Engineer: A leucine on one of the target's helices lies against the starting binder, with prolines nearby. The target is the medium/long-chain acyl-CoA thioesterase YigI from Alphaproteobacteria, possibly just one domain of it: MDIRTEQELRVSFLNQPLMPYIGAKLTSISSGKANIEVAYDKNITQQHGLFHGGISGAIADNAAGFAAMTLMGKEKEPLTIEFKINFLNIANGEKLIAEAVILQGGRSIFHGESKVYTIKDKNKILTASALVTIKATTKVSETLC

The starting design is a 78-residue minibinder: DEDDIDFDSPDALEALVEAAPEGAEEARDLFVLSIAQAPTRELRRQRLRSFYFYLRKQGAFDDPEVARRFFRRVRRRQ

Folding the sequences together gives this model.
Amino acid sequence: MDIRTEQELRVSFLNQPLMPYIGAKLTSISSGKANIEVAYDKNITQQHGLFHGGISGAIADNAAGFAAMTLMGKEKEPLTIEFKINFLNIANGEKLIAEAVILQGGRSIFHGESKVYTIKDKNKILTASALVTIKATTKVSETLC
Amino acid sequence: DEDDIDFDSPDALEALVEAAPEGAEEARDLFVLSIAQAPTRELRRQRLRSFYFYLRKQGAFDDPEVARRFFRRVRRRQ
Repeated sequence: MDIRTEQELRVSFLNQPLMPYIGAKLTSISSGKANIEVAYDKNITQQHGLFHGGISGAIADNAAGFAAMTLMGKEKEPLTIEFKINFLNIANGEKLIAEAVILQGGRSIFHGESKVYTIKDKNKILTASALVTIKATTKVSETLC
Repeated sequence: DEDDIDFDSPDALEALVEAAPEGAEEARDLFVLSIAQAPTRELRRQRLRSFYFYLRKQGAFDDPEVARRFFRRVRRRQ
């Protein structure tokens, strides 16, 4: 099984227009693990100026997908089947960090955990936790319609 | 305004590379690879637009000289 190089993974990350648009960066990637960071920006907030919960969801899901991508063949891509996120604390801080790890992986199904932290005044505060189910799917025409 | 940018301009990639601030060298190089690997004109334009948004988020265009030089090269003619 040919797995992706780090450069291939980092290019794949930037190929998602959402990620540069919200200022997300793939800061760490290794076997079964990935970290994504987003710096605070008033254009990605909810109505009271805190990080929008959707941003936490996006980076939690994507970090788990990239963690899974490290464990599958280059011909496969991750497709999130579902994820559940619990918002545990207010996302008030200078940046968000999603830290994902694959808990269990088979030939086609991966189960990941993403924890989202905010950094505030040098404190790292857990703000959300997610469980993500990911299918390894064939790259051929994966975007239907 | 990104609507004013001609991402089909032959100068677009070079203009974006020149606008990249110090410390953005790794991301710049990854965007260059992403754009070079684009299989269609439409995806190439999209990836150029993504590079522009990345640089904007980094504050590259807060410098008036950088902004003036960039937009002069790539502003869409009406």

How do they meet?

Analyst: The binder's helix 2 covers that leucine, Leu14, and the target's Gln7, Arg10, Val11 and Asn15. Helix 3 runs along target Pro17, Pro20 and Tyr21 toward Asp41. All structures and binding outcomes here are computed predictions, not assay measurements. Each candidate carries swaps in the binder and is compared with the parent, the best design so far.

Engineer: In helix 3, Lys57 touches target Ile22 and Gly23 and forms a salt bridge with Asp41, while Gln58 grazes Lys25. Would Lys57→Arg + Gln58→Asn be worth keeping?

Analyst: No, predicted binding declines. Arg57 keeps the bridge and hydrogen-bonds to the target's Ile22 backbone, and Asn58 bonds to Lys25. But helix 2's contacts shift, with Phe31 losing target Pro20, which may outweigh the new bonds.

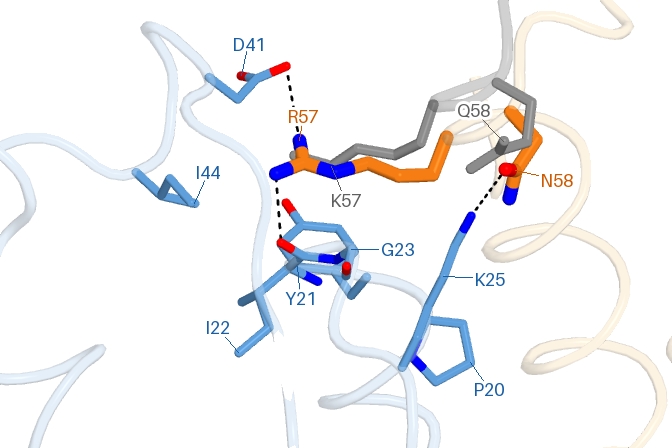
Lys57→Arg + Gln58→Asn near target Ile22, Lys25 and Asp41, with old side chains gray, new ones orange and target residues blue. The close-ups each come from a single predicted structure, whose polar contacts are dashed; a bond that most other predictions lack is treated as absent in the text.

Engineer: Glu26, in helix 2, only brushes target Arg10. How is binding affected by Glu26→Tyr?

Analyst: Hardly at all in the prediction, so the parent stays. The ring rests on Arg10, but that contact seems to add little.

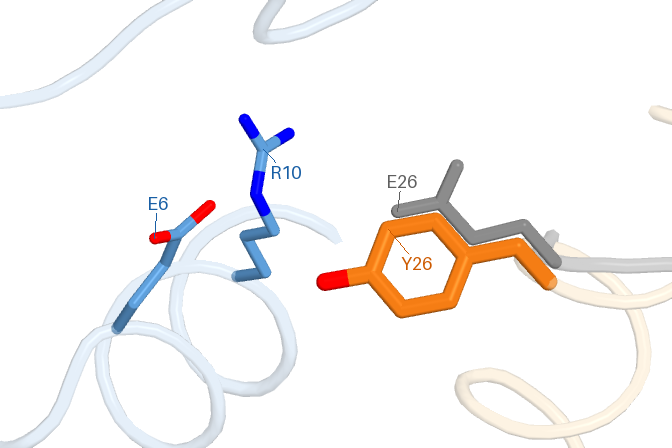
Glu26→Tyr beside target Glu6 and Arg10.

Engineer: Tyr54, in helix 3, has no lasting contact. How would Tyr54→Leu change engagement with the target?

Analyst: It leaves modelled engagement about the same. Leu54 just reaches target Pro20 and the binder's Lys57 picks up Tyr21, with no evident benefit.

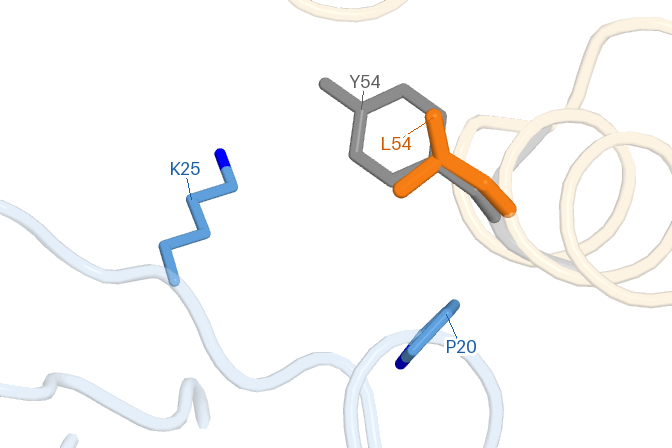
Tyr54→Leu near target Pro20 and Lys25.

Engineer: Phe31, in helix 2, lies against target Leu14 and Pro20, and Phe53, in helix 3, against Tyr21. Is Phe31→Tyr + Phe53→Tyr worth adopting?

Analyst: No, computed binding falls. Tyr53 adds target Pro20, but both Tyr31 and the binder's Ser50 lose it. A hydroxyl may be unwelcome in this nonpolar patch, though neither swap can be blamed alone.

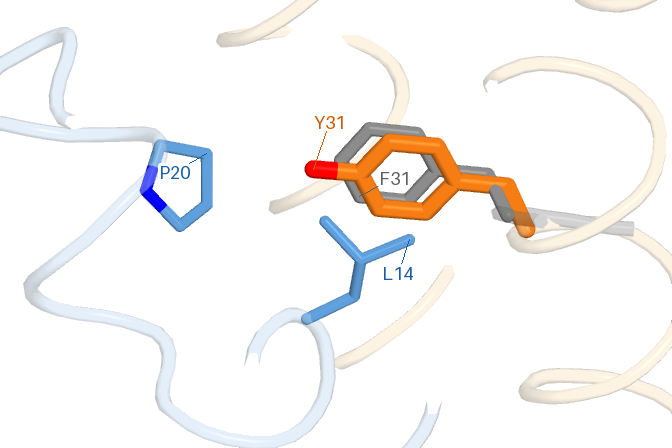
Phe31→Tyr with target Leu14 and Pro20.

Engineer: Arg47, in helix 3, leans on target Asn15. What does Arg47→Leu do to binding?

Analyst: Predicted binding drops sharply, and the complex can't be placed reliably. Leucine may be a poor neighbor for a polar amide, or arginine may support the binder's fold. There are no trustworthy contacts to settle it.

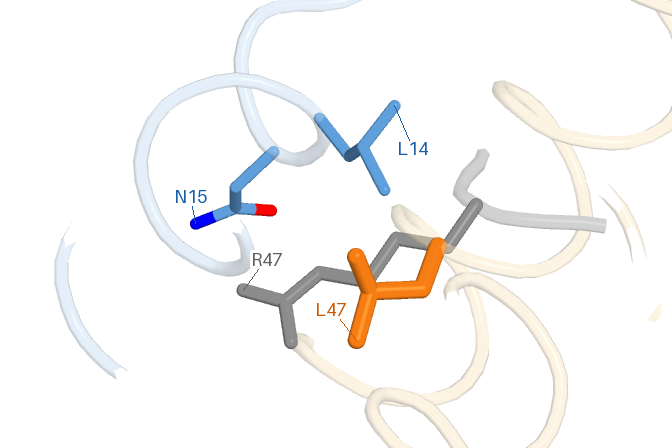
Arg47→Leu near target Leu14 and Asn15.

Engineer: Leu43, also in helix 3, makes no steady contact. How would Leu43→Gln change engagement?

Analyst: It strengthens predicted engagement, and this candidate becomes the parent. Gln43 makes no steady contact either, so the interface doesn't explain the gain. Perhaps a polar side chain suits this spot on the binder better.

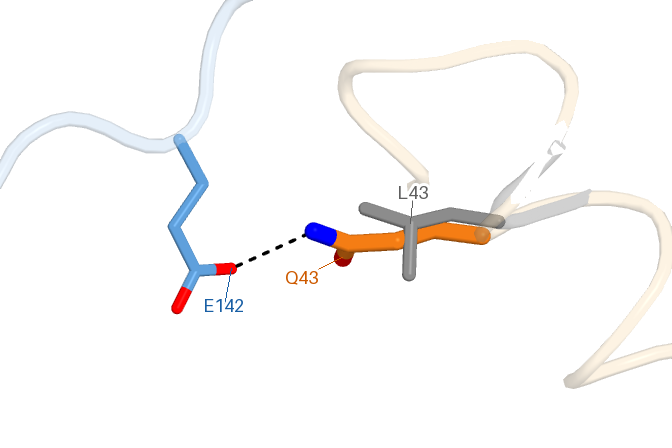
Leu43→Gln with target Glu142.

Engineer: Ala27, in helix 2, has no regular partner on the target. Would Ala27→Tyr be worth keeping?

Analyst: Yes, computed binding improves, and the swap is carried forward. Tyr27 reaches target Leu14 and Lys25, on a nearby strand. Its ring probably covers the leucine and the lysine's hydrocarbon stem, which alanine is too short to do.

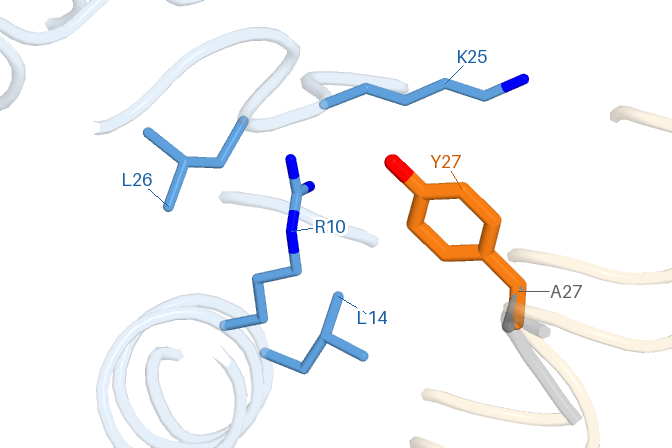
Ala27→Tyr among target Arg10, Leu14, Lys25 and Leu26.

Engineer: Leu33, in helix 2, sits on target Gln7 and Val11, and Ser50, in helix 3, on Pro20. How does binding respond to Leu33→Phe + Ser50→Arg?

Analyst: Very negatively in the prediction, with no dependable arrangement of the complex. Both swaps add bulk where the proteins already meet, so crowding is plausible at either position.

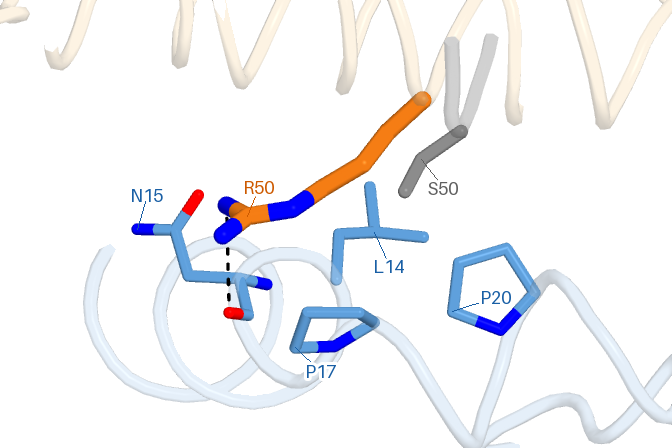
Ser50→Arg near target Leu14, Asn15, Pro17 and Pro20.

Engineer: Arg47 meets target Asn15, and Lys57 meets Ile22, Gly23 and Asp41. What would Arg47→Ser + Lys57→His do to engagement?

Analyst: Modelled engagement weakens greatly. Ser47 hydrogen-bonds to target Asn15 and His57 to the Gly23 backbone, but the Asp41 bridge goes, and helix 2 loses contacts with Arg10, Val11 and Pro20. The new bonds apparently can't compensate. Arg47 is missing from an earlier large loss too, which makes its removal a suspect.

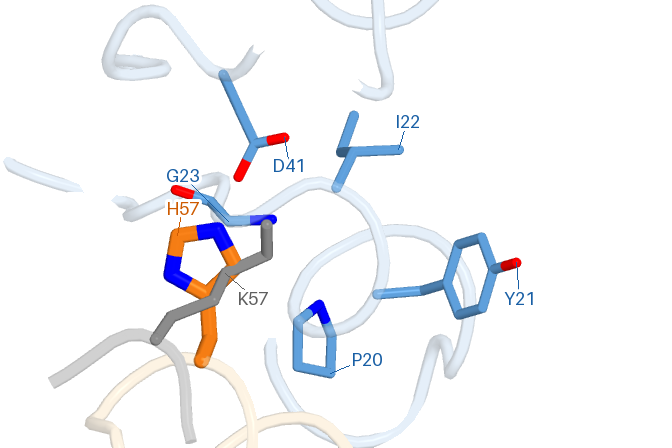
Lys57→His near target Ile22, Gly23 and Asp41.

Engineer: Take Ser50 alone, resting on target Pro20. Is Ser50→Ala worth adopting?

Analyst: No, predicted binding declines. Ala50 touches target Pro17 instead, and the binder's Phe53 picks up Pro20. Losing the hydroxyl may subtly change how helix 3 sits.

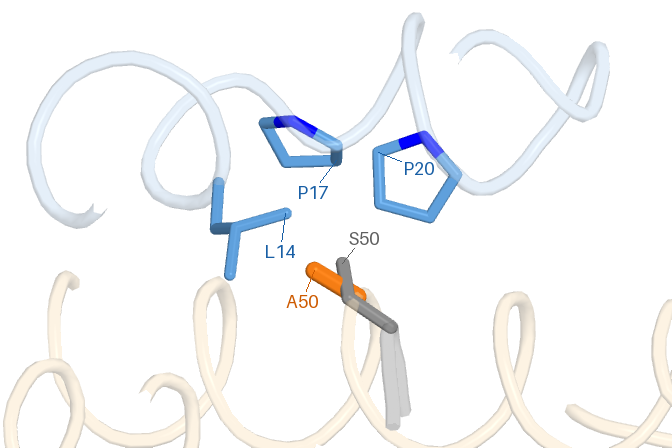
Ser50→Ala with target Leu14, Pro17 and Pro20.

Engineer: Phe53 contacts target Tyr21, and Tyr54 now grazes Lys25. How is binding affected by Phe53→Trp + Tyr54→Phe?

Analyst: Positively, by the prediction, and the pair joins the parent. Trp53 stays on target Tyr21, while Phe54 settles against Lys25. A broader ring on the tyrosine and a less polar one on the lysine's stem could both help, but their shares can't be separated.

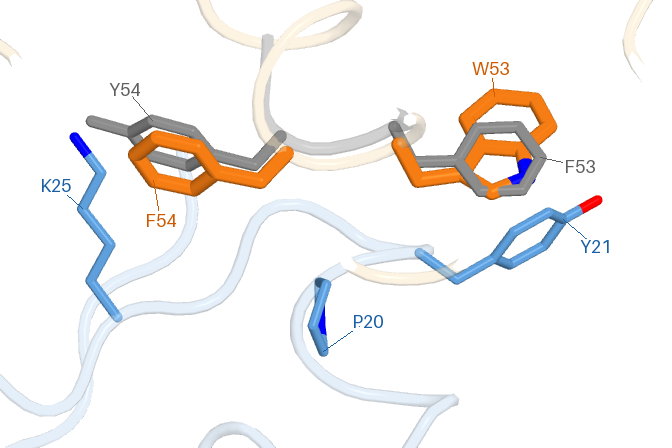
Phe53→Trp + Tyr54→Phe near target Pro20, Tyr21 and Lys25.

Engineer: Phe31 spans target Leu14 and Pro20. How would Phe31→Ile change engagement?

Analyst: It weakens computed engagement considerably. Ile31 keeps Leu14 but misses Pro20. Being hydrophobic seems insufficient here without the reach and flat face of the phenyl ring.

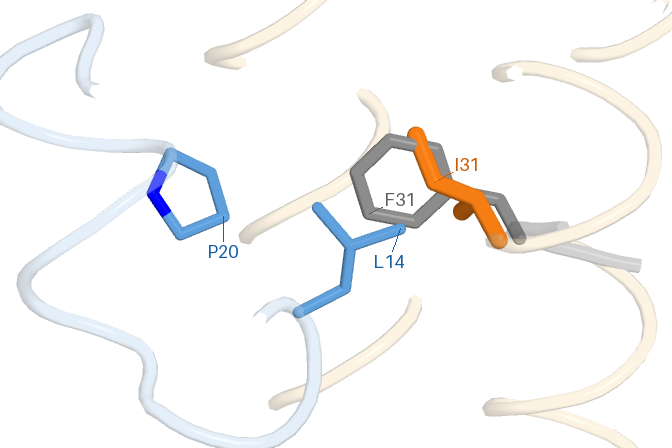
Phe31→Ile with target Leu14 and Pro20.

Engineer: Pro39, in a binder loop, has no stable target contact. Would Pro39→Lys be worth keeping?

Analyst: Not especially; predicted binding barely changes. Lys39 finds no steady partner either.

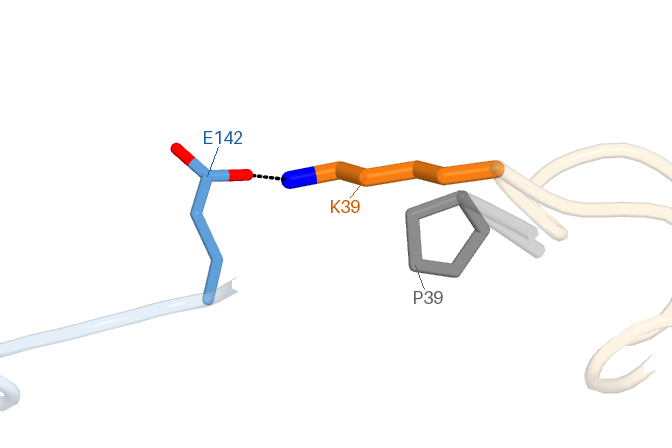
Pro39→Lys with target Glu142.

Engineer: And how does binding respond to Pro39→Arg, at that same unengaged position?

Analyst: It scarcely moves in the prediction. Arg39 also forms no lasting contact, which suggests this position lies outside the working interface.

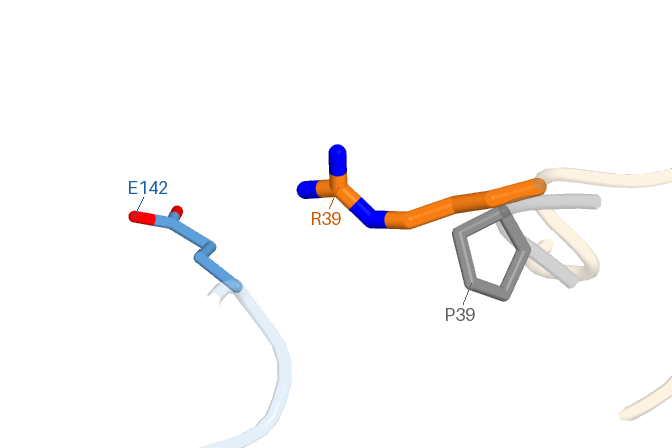
Pro39→Arg with target Glu142.

Engineer: In the current parent, Glu26 lies against target Arg10 and forms a salt bridge with it. What would Glu26→Gln do to engagement?

Analyst: Modelled engagement stays much the same, and so does the parent. Gln26 loses both the charge and the contact. The bridge probably contributes little, as is common where water competes for the charges.

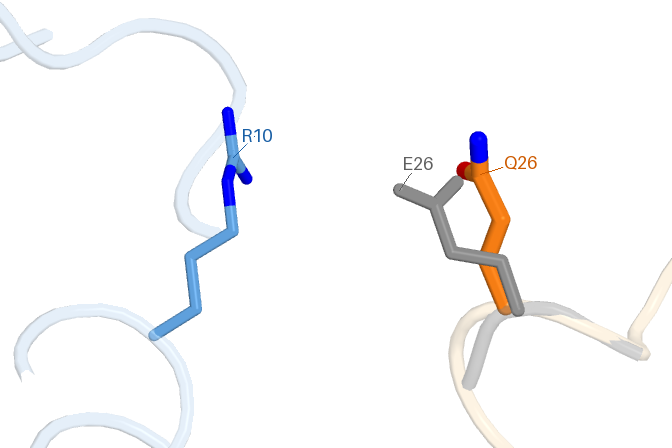
Glu26→Gln beside target Arg10.

Engineer: Leu30, in helix 2, nestles against target Arg10 and Leu14. Is Leu30→Lys worth adopting?

Analyst: No, predicted binding falls steeply. Lys30 leaves Leu14 and lies along target Gln7, Arg10 and Val11. It likely pays for giving up hydrophobic packing and for bringing a positive charge near an arginine.

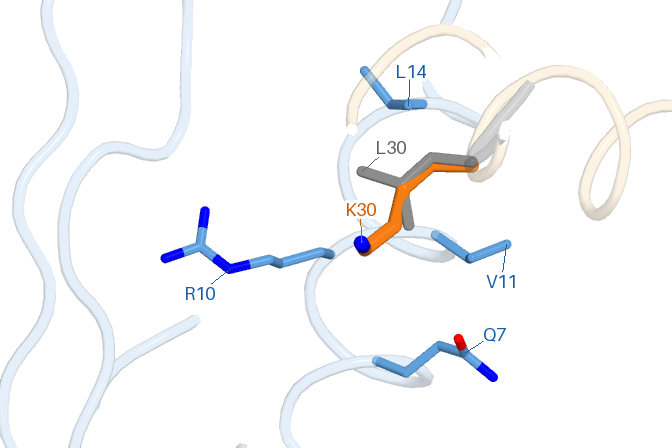
Leu30→Lys among target Gln7, Arg10, Val11 and Leu14.

Engineer: Back to Ser50 on target Pro20. How is binding affected by Ser50→Thr?

Analyst: Negatively, as computed. Thr50 still touches Pro20, so the contacts offer no clear cause. Since alanine also does worse, the position may need both a hydroxyl and a small, unbranched shape.

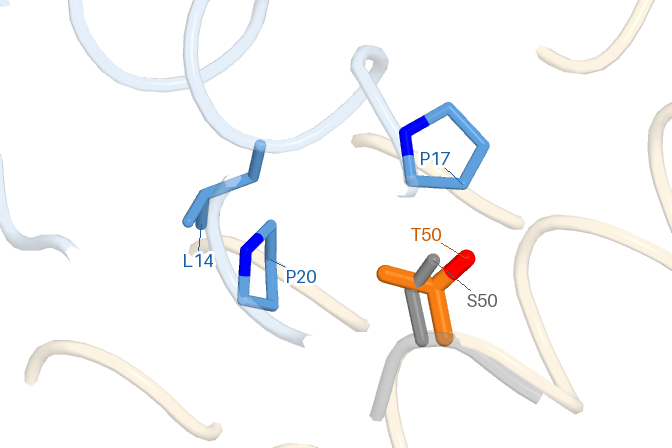
Ser50→Thr with target Leu14, Pro17 and Pro20.

Engineer: Phe31 touches target Leu14 and Pro20, and Phe54 touches Lys25. How would Phe31→Leu + Phe54→Ile change engagement?

Analyst: It greatly weakens predicted engagement. Leu31 holds only Leu14, while Ile54 trades Lys25 for Pro20. Either swap could contribute, but every replacement for Phe31 loses Pro20, and another residue touching that proline doesn't appear to make up for it.

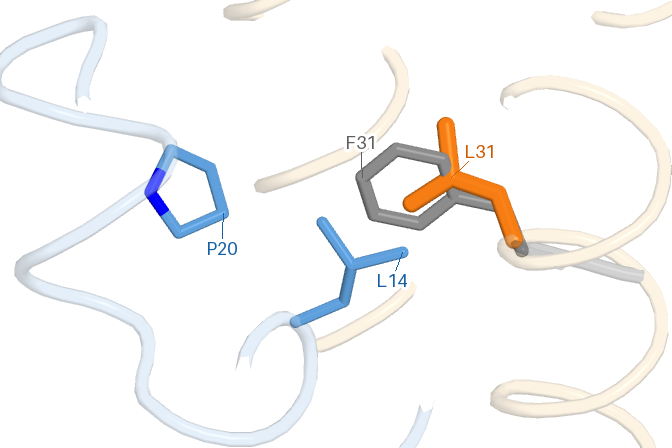
Phe31→Leu with target Leu14 and Pro20.

Engineer: Lys57 now contacts target Gly23 and bridges to Asp41. Would Lys57→Trp be worth keeping?

Analyst: Not especially; computed binding is about level. Trp57 gives up the salt bridge, but hydrogen-bonds to the target backbone at Pro20 and Tyr21 and lies against Ile22, Gly23 and Asp41. Those contacts may roughly offset the loss, so a positive charge doesn't look essential.

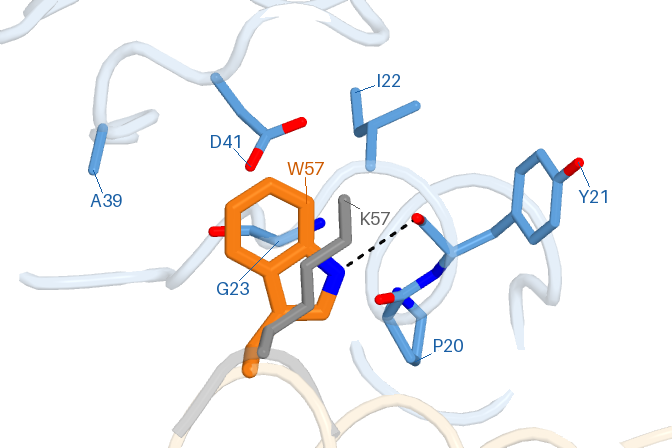
Lys57→Trp near target Pro20, Tyr21, Ile22, Gly23 and Asp41.

Engineer: Which design comes out best overall?

Analyst: The one carrying Ala27→Tyr + Leu43→Gln + Phe53→Trp + Tyr54→Phe. It is predicted to bind far better than the start, with a confidently modelled interface. Its sequence is: DEDDIDFDSPDALEALVEAAPEGAEEYRDLFVLSIAQAPTREQRRQRLRSFYWFLRKQGAFDDPEVARRFFRRVRRRQ

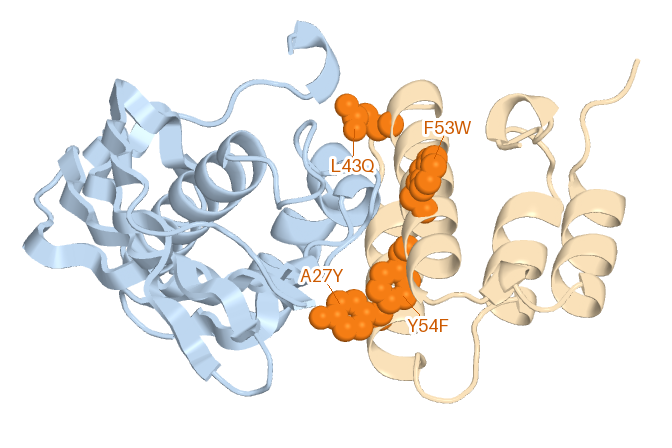
The final complex, with the target pale blue, the binder pale orange and side chains that differ from the start as orange spheres.

Engineer: So what does this target want from a binder?

Analyst: The predictions favor nonpolar cover for target Leu14 and Pro20, with Leu30 on the leucine and Phe31 spanning both. They favor aromatic rings around that patch: Tyr27 on Leu14 and Lys25, and the pair of Trp53 on Tyr21 and Phe54 on Lys25. Position 50, against Pro20, does best as serine. Gln43 is favored without steady contact, and Arg47 is best retained even though it isn't among the final design's steady contacts.

The binder's Leu33 on Gln7 and Val11, Ser34 hydrogen-bonded to Asn15, and Gln46 on Pro17 complete the interface, though no candidate tests them singly. Positions 26 and 39 look tolerant, and 57 accepts lysine or tryptophan. The predictions argue against a positive charge at 30, an aliphatic side chain at 31, and trading the packing on Leu14 and Pro20 for extra hydrogen bonds.